The target was a response regulator from a bacterium of the Terrabacteria group, possibly a single domain of it: MPRILIADDSPAIRLLVKRHLQTDGHEVVEAADGPEALELGRNESFDLAILDQLMPGLKGIDVLQTWRSEGRDFPVVLLSGVDDHHAVVNSLSEGAADYIRKPFSPTELKARIDRILVTPA

The starting binder was a 116-residue nanobody: QVQLVESGGGLVRTGGSLRLSCAASGSTSSNLYFKWYRQAPGLQREWIATISPKGKPYYASSVEGRFTGSRENEETVYLYLNNLEPEDTAVYYCEVFDKDTERDYWGQGTQVTVSS

Structure prediction before any mutation:
């Protein structure tokens, strides 16, 4: 059973993502800000993390970079509400598995998540 | 109106210690994130620590074990810099994010210089 972290400071987005992933039998762990997400990935194992880029306390890319520098290599998908071409390129070059713009369709998110989870690293 | 005052920078030898402070006067919010960054000449600004509203500190891996953040009260945090090395030379900035108003405030920075 895949164990997935969702980090976003919006309770509505967390609930939306959680409901769709739990319907498929995924275990979902939530974080409401960047520092909480950082610590969860330090202390627990995940099959994938979904991080909002703009979170209080620490941006999603900074969480990713910190995890990578500490040897945490599970896949990370970044969410952004800004069409920022340079941020997309930097995120992928720094090890994000995917980048998804907000607003996003839950169906599109799930399809991208499923592709990542079935692909051997 | 929130005003940020950073202090505590200076010149120190390798292996030395400094205490930086950031005071966010004029705020009564209990939902402040205090963030520390540094910027060395010619490099990008680097996040190094966050102190959450409840006072829990979080660190970048580059400083973990050497730097310690603490919250003195609702408007003041400290960052203790221990075992300093020349690579730690930078301007250190405090940023405060007020989650209740969604407003950011930045300090002017304080210089830390570590001599070999």
């Amino acid at each position: 059973m895949p164990r997935i972290l969702i980090a976003d400071d919006s309770p509505a987005i967390r609930l939306l993502v959680k409901r769709h992933l739990q319907t498929d039998g995924h275990e979902v762990v939530e974080a409401a800000d960047g520092p909480e997400a950082l610590e969860l990935g330090r202390n627990e194992s995940f099959d994938l993390a979904i991080l909002d880029q703009l979170m209080p306390g620490l941006k999603g890319i900074d969480v990713l970079q910190t995890w990578r520098s500490e040897g945490r290599d599970f896949p990370v998908v970044l969410l952004s509400g800004v069409d920022d071409h340079h941020a997309v390129v930097n995120s992928l070059s720094e090890g994000a598995a995917d980048y998804i713009r907000k607003p996003f369709s839950p169906t599109e998110l799930k399809a991208r998540i499923d592709r990542i989870l079935v692909t051997p690293a | 109106q929130v005003q940020l005052v950073e202090s505590g920078g200076g010149l120190v030898r390798t292996g030395g210690s400094l205490r930086l402070s950031c005071a966010a006067s004029g705020s009564t919010s209990s939902n402040l994130y205090f963030k520390w960054y540094r910027q060395a000449p010619g490099l990008q600004r680097e996040w190094i620590a966050t102190i959450s509203p409840k006072g829990k500190p979080y660190y970048a891996s580059s400083v973990e074990g050497r730097f310690t953040g603490s919250r003195e009260n609702e408007e003041t945090v400290y960052l203790y810099l221990n075992n300093l090395e020349p690579e730690d030379t930078a301007v250190y900035y405090c940023e405060v994010f007020d989650k209740d108003t969604e407003r950011d405030y930045w300090g002017q920075g304080t210089q830390v210089t570590v001599s070999s």

The site lay across target loops bearing Asp9, Asp33, Leu54 and the Pro56–Gly57–Leu58–Lys59 stretch, and helical surface that included Pro35, Leu38, Glu39, Arg42, Asp62, Thr66 and Glu70. Residues are numbered sequentially along each chain, without an antibody numbering scheme. All structures and binding effects described here were computed, and none was measured. Each variant was made from the best design so far and compared with it, beginning with the starting nanobody, which could not be placed reliably on the target.

Glutamate in place of Asp104, in the binder's CDR3, was predicted to be helpful. The nanobody now took a defined position, with Glu104 forming a salt bridge to target Lys59. The extra methylene may have brought the carboxylate within reach. This substitution was kept.

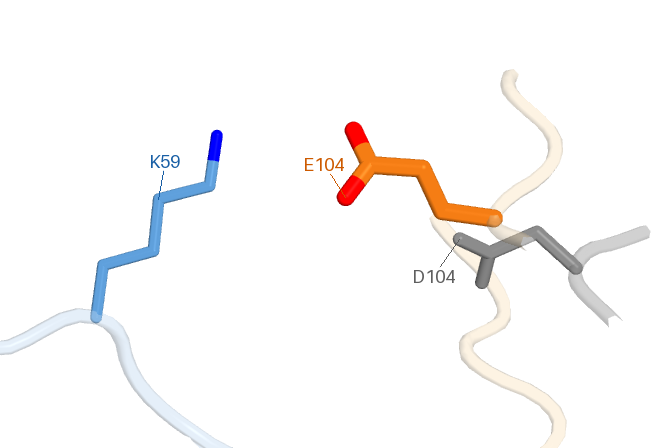
Asp104 to glutamate beside target Lys59, with the old side chain gray, the new one orange and the target blue, as in all close-ups. These views use one predicted model apiece and draw its polar contacts as dashes; some don't hold up in repeat predictions, and the text doesn't count them.

Phenylalanine in place of Tyr33 in CDR1, with asparagine in place of Tyr58 in CDR2, came out far behind in the prediction and left no dependable binding geometry. Tyr33 had hydrogen-bonded to target Asp33 and rested against it, Pro56 and Gly57, while Tyr58 had covered target Pro35 and Glu39. Losing the hydroxyl at 33, the ring at 58 or both could have been responsible.

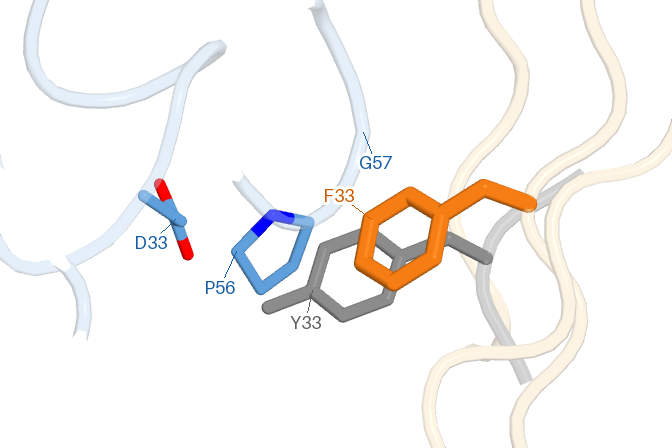
Tyr33 to phenylalanine, with target Asp33, Pro56 and Gly57.

With arginine in place of Thr50 and tryptophan in place of Tyr58, both in CDR2, predicted affinity was much lower and the docking became uncertain. Thr50 had sat against target Pro35 and Gly57, hydrogen-bonding to the glycine's backbone. Either larger side chain may have crowded the surface around that proline.

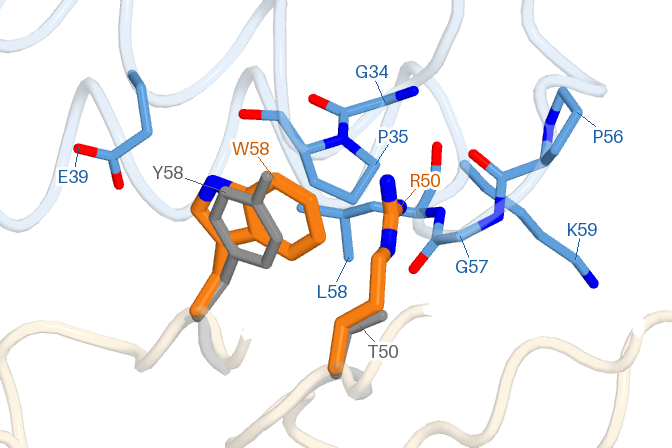
Thr50 to arginine and Tyr58 to tryptophan, overlaid on the earlier pose, near target Pro35, Glu39 and Gly57.

Arginine in place of Tyr33, asparagine in place of Tyr58 and leucine in place of Phe97 were together predicted to be very harmful. No reliable complex emerged. Three rings had been removed from the interface at once, including that of Phe97 in CDR3, which had touched target Pro56, so the blame could not be divided.

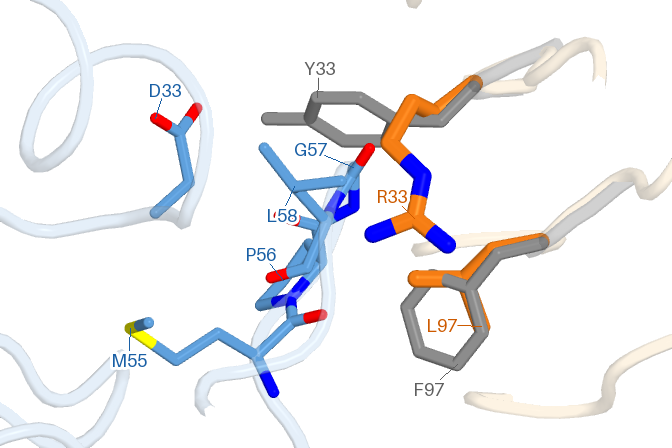
Tyr33 to arginine and Phe97 to leucine, overlaid on the earlier pose, with target Asp33 and Met55 to Leu58.

Glutamate in place of Tyr59 in CDR2 lowered predicted affinity, and the binder's placement became doubtful. Tyr59 had hydrogen-bonded to target Arg42 through its backbone, which glutamate could also supply, so that contact did not explain the result.

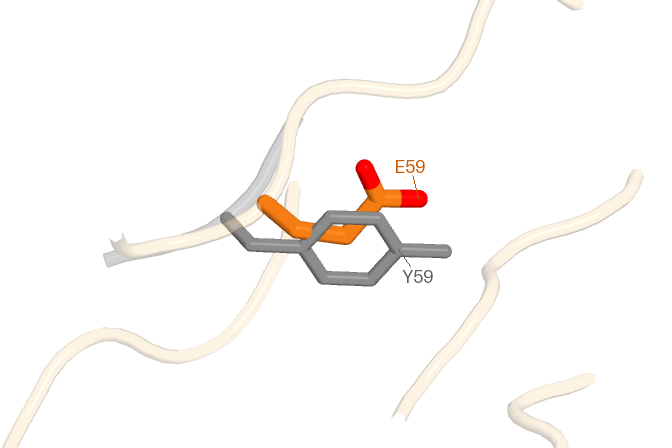
Tyr59 to glutamate, with no target residue close enough to draw.

Tryptophan in place of Tyr59 was predicted to be harmless, though it offered no gain and was not kept. The backbone bond to target Arg42 survived. Perhaps a large neutral ring supported the local fold in a way glutamate could not.

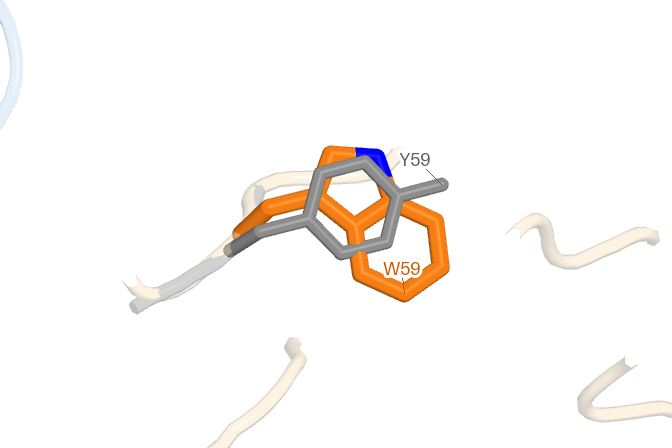
Tyr59 to tryptophan, with no target residue close enough to draw.

Leucine in place of Tyr33 came out far behind in the prediction, with no settled orientation on the target. This single substitution showed that the position mattered in its own right. Leucine presumably could replace neither the hydrogen bond to target Asp33 nor the flat ring against Pro56 and Gly57.

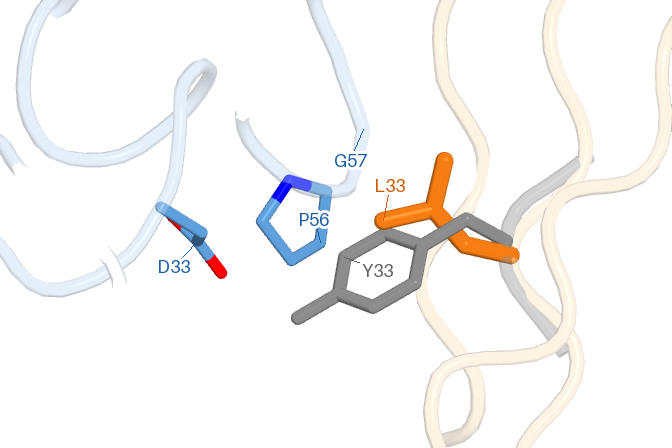
Tyr33 to leucine, overlaid on the earlier pose, with target Asp33, Pro56 and Gly57.

Leucine in place of Tyr58 left predicted affinity about the same. It still covered target Pro35 and Glu39 and also reached Leu38, although binder Tyr33 lost its hydrogen bond to target Asp33. Nonpolar bulk seemed sufficient at position 58, but the binder kept its tyrosine.

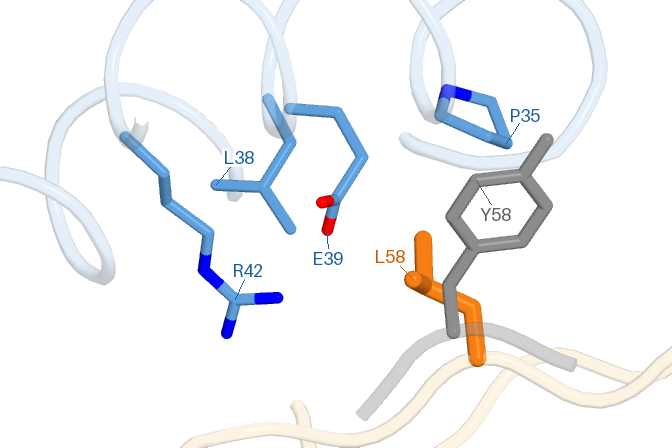
Tyr58 to leucine, with target Pro35, Leu38, Glu39 and Arg42.

Serine in place of Thr50 was predicted to be harmful, and the complex was no longer well defined. Serine retains a hydroxyl but lacks threonine's methyl group, which suggested that filling the space by target Pro35 and Gly57 mattered more than hydrogen bonding there.

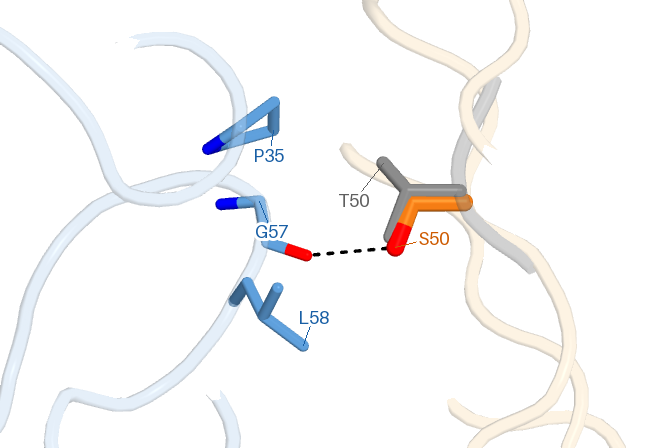
Thr50 to serine, with target Pro35, Gly57 and Leu58.

Isoleucine in place of Thr50, with arginine in place of Glu102 in CDR3, came out far ahead in the prediction. Ile50 gave up the hydrogen bond and made nonpolar contact with target Pro35 and Leu58. Glu102 had been close to the like charge of target Asp9, whereas Arg102 formed a salt bridge with it. Elsewhere, binder Lys35 traded packing against target Gly57 for a hydrogen bond to its backbone, and framework Trp47 gained one to target Thr66. Both substitutions made chemical sense, though neither was tested alone, and both were carried forward.

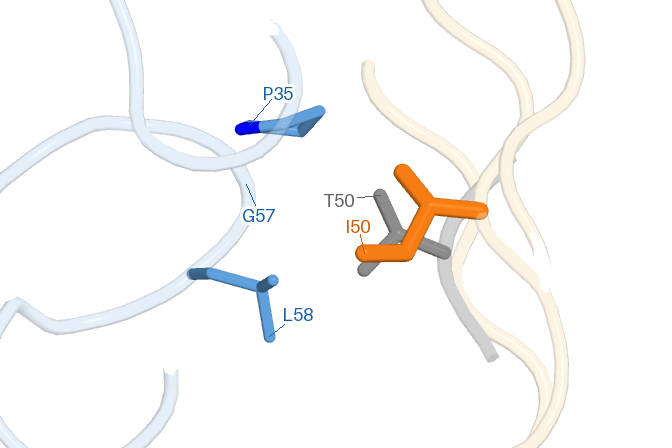
Thr50 to isoleucine, with target Pro35, Gly57 and Leu58.

Phenylalanine in place of Tyr33 and arginine in place of Lys35, both in CDR1, gave much lower predicted affinity. Phe33 still lay against target Pro56 and Gly57 but lost Asp33. Arg35 hydrogen-bonded to the backbone of target Met55 and Gly57, yet pressed against the positive Lys59. The binder shifted, gaining contacts with target Asp62 and Glu94 while Trp47, Ile50 and Tyr58 lost theirs with target Leu38, Pro35 and Glu39, respectively. The new contacts apparently did not compensate.

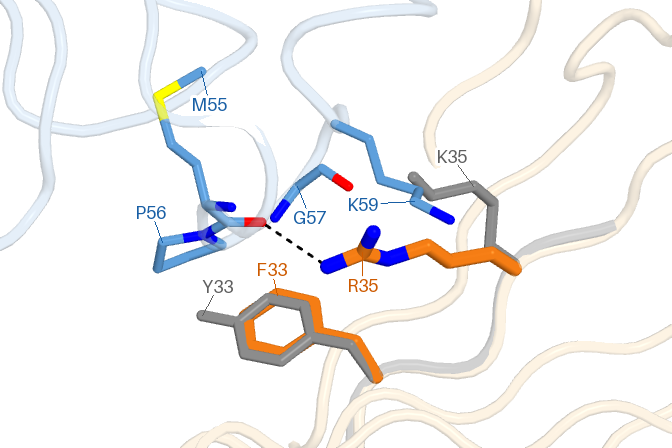
Tyr33 to phenylalanine and Lys35 to arginine, with the old binder overlaid on the new pose, near target Met55, Pro56, Gly57 and Lys59.

The prediction put aspartate in place of Tyr33, with leucine in place of Tyr58, far behind, and gave no trustworthy arrangement of the two proteins. Since Leu58 had been tolerated in an earlier binder, suspicion fell on the aspartate, which removed a ring and would face the target's own negative Asp33.

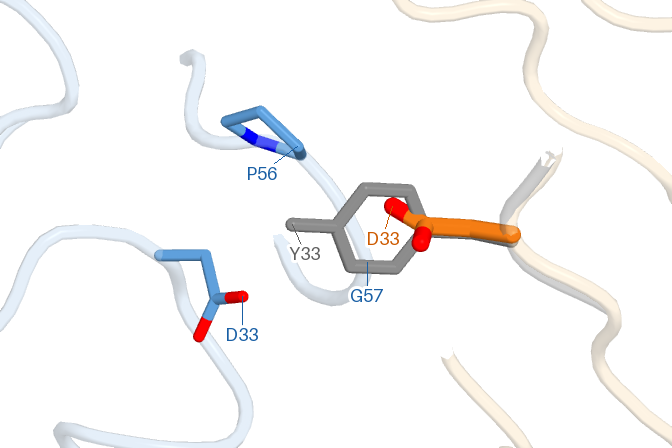
Tyr33 to aspartate, overlaid on the earlier pose, with target Asp33, Pro56 and Gly57.

Glutamate in place of Asp100 in CDR3 was predicted to be neutral and was not retained. Neither side chain made lasting contact with the target, so the added length probably had nothing to act on.

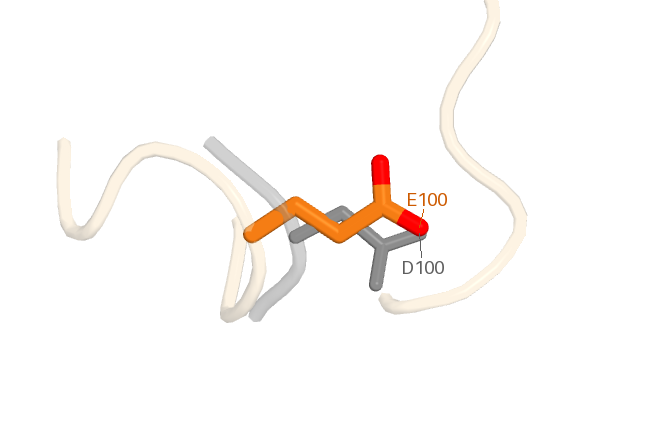
Asp100 to glutamate, with no target residue close enough to draw.

Predicted affinity was higher with lysine in place of Ser52 and threonine in place of Pro57, both in CDR2. Ser52 had not engaged the target, whereas Lys52 formed salt bridges with its Asp33 and Glu36. Binder position 57 stayed clear of the interface, making lysine the likelier contributor, although replacing a proline can also alter a loop. Both substitutions were kept.

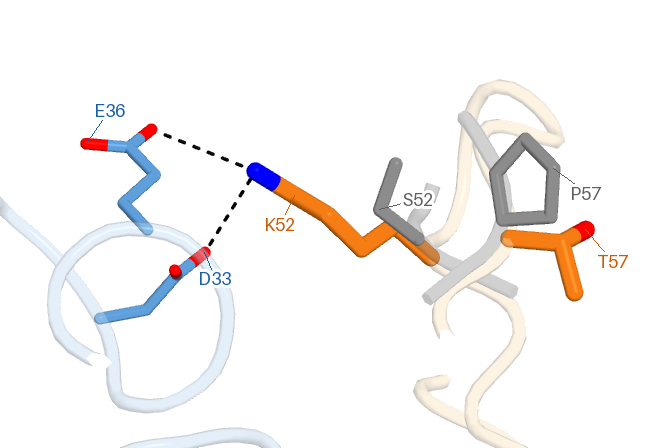
Ser52 to lysine and Pro57 to threonine, with target Asp33 and Glu36.

Arginine in place of Ser30 in CDR1, with phenylalanine in place of Tyr58, came out level in the prediction and was not adopted. Position 30 had no persistent partner before or after. Phe58 covered target Pro35 and Glu39 as tyrosine had, suggesting that the hydroxyl was dispensable.

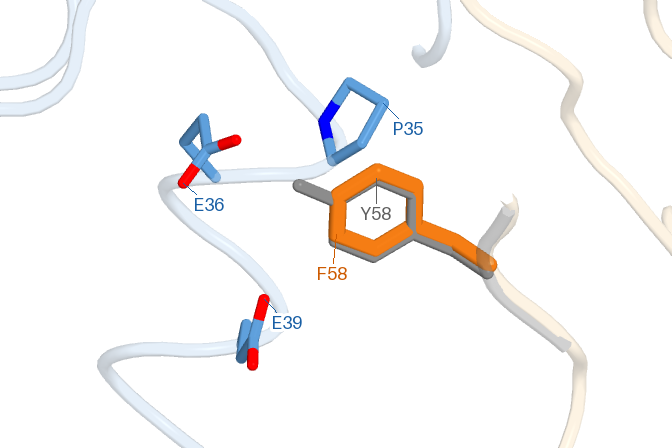
Tyr58 to phenylalanine, with target Pro35, Glu36 and Glu39.

Leucine in place of both Ile50 and Tyr58, with arginine in place of Tyr59, was predicted to be very harmful, and the binder could not be positioned with confidence. These residues had engaged target Pro35, Gly57, Leu58, Glu39 and Arg42. Altered branching at 50 or a positive charge at 59 might have disturbed the fit, but the effects could not be separated.

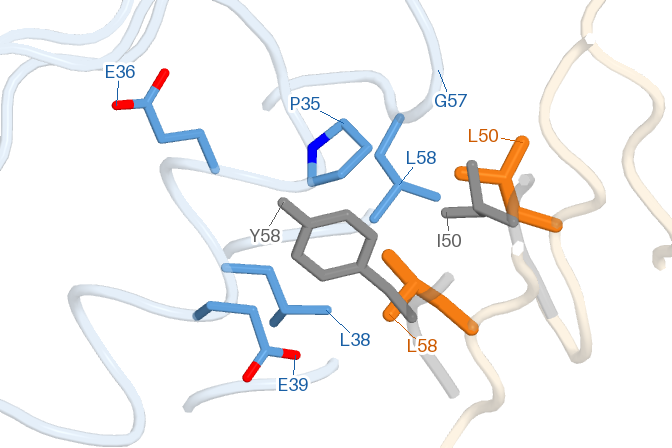
Ile50 and Tyr58 each to leucine, near target Pro35, Leu38, Glu39, Gly57 and Leu58.

Glycine in place of Lys35, phenylalanine in place of Tyr58 and tyrosine in place of Arg102 came out ahead in the prediction. Lys35 had by then only grazed the target, and Phe58 preserved the tyrosine's contacts. Tyr102 replaced the salt bridge to target Asp9 with a hydrogen bond and lay against Asp9 and Leu54. Binder Lys99 took over the pairing with Asp9, Glu104 regained its bridge to target Lys59, and Trp47 settled against target Thr66. The gain may have reflected this wider rearrangement, and all three substitutions were kept.

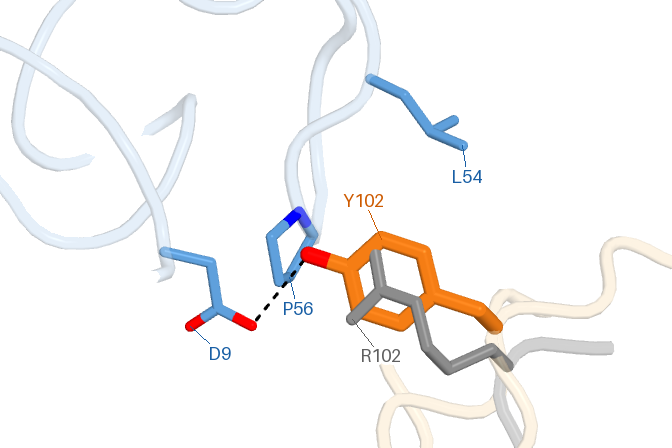
Arg102 to tyrosine, with target Asp9, Leu54 and Pro56.

Histidine in place of Tyr33, glycine in place of Lys52 and tyrosine in place of Phe58 lowered predicted affinity sharply. His33 preserved the hydrogen bond to target Asp33 but no longer nestled against that residue, and Gly52 abolished the salt bridge to it. Tyr58 made the same contacts as phenylalanine. Binder Phe97 gained target Met55, but Lys99 lost its bridge to Asp9 and Trp47 its packing against Thr66. A weaker hold around target Asp33 was a plausible cause.

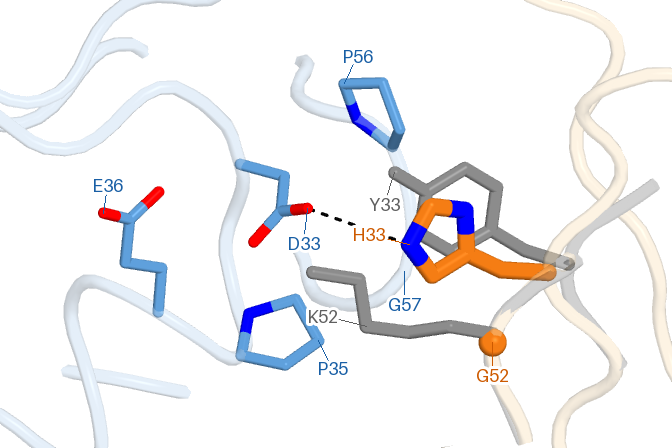
Tyr33 to histidine and Lys52 to glycine, with target Asp33, Pro35, Glu36, Pro56 and Gly57.

Glutamine in place of Tyr33 was predicted to be very harmful. It only brushed target Pro35 and Gly57, while binder Ile50 lost contact with target Gly57 and Leu58, and Lys99 with Asp9. The tyrosine thus appeared to steady other parts of the interface as well as making its own contacts.

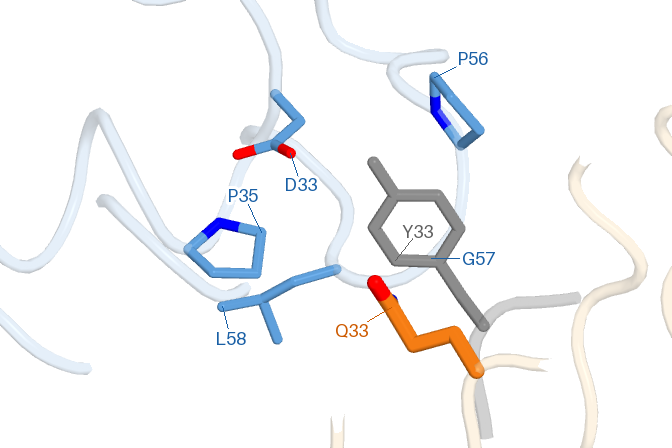
Tyr33 to glutamine, with target Asp33, Pro35, Pro56, Gly57 and Leu58.

The best design overall carried Gly35, Ile50, Lys52, Thr57, Phe58, Tyr102 and Glu104. It had a confidently modelled interface and came out far ahead of the start in the prediction: QVQLVESGGGLVRTGGSLRLSCAASGSTSSNLYFGWYRQAPGLQREWIAIIKPKGKTFYASSVEGRFTGSRENEETVYLYLNNLEPEDTAVYYCEVFDKDTYREYWGQGTQVTVSS

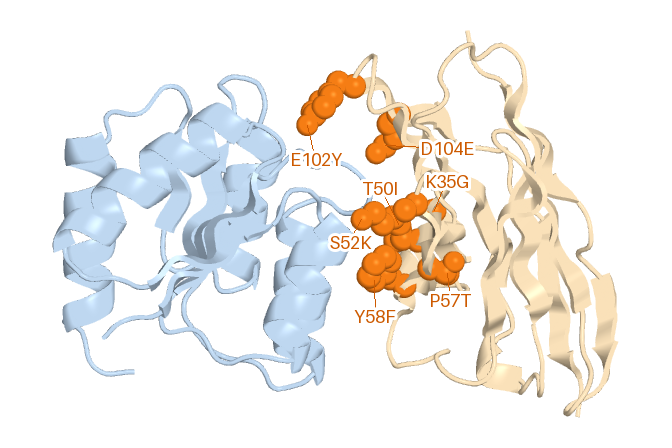
The final complex, with the target pale blue, the binder pale orange and side chains that differ from the start as orange spheres.

For this target, the predictions favored a nonpolar center bordered by complementary charges. At binder position 33 they favored tyrosine, whose ring covered target Pro56 and Gly57 while it hydrogen-bonded to Asp33; every variant that replaced it fell far behind. Around target Pro35 they favored isoleucine at 50 and phenylalanine at 58, where tyrosine and leucine were also tolerated. Binder Trp47 and Phe97 completed the center against target Leu38, Leu58, Thr66 and Pro56.

At the border, the favored binder offered Lys52 to target Asp33, Lys99 and Tyr102 to Asp9, and Glu104 to Lys59, with hydrogen bonds from the Tyr59 backbone to Arg42 and from Ser61 to Glu70. The predictions argued against serine at 50, glutamate at 59 and, less directly, crowding near target Pro35 or placing like charges beside target Asp9, Asp33 and Lys59.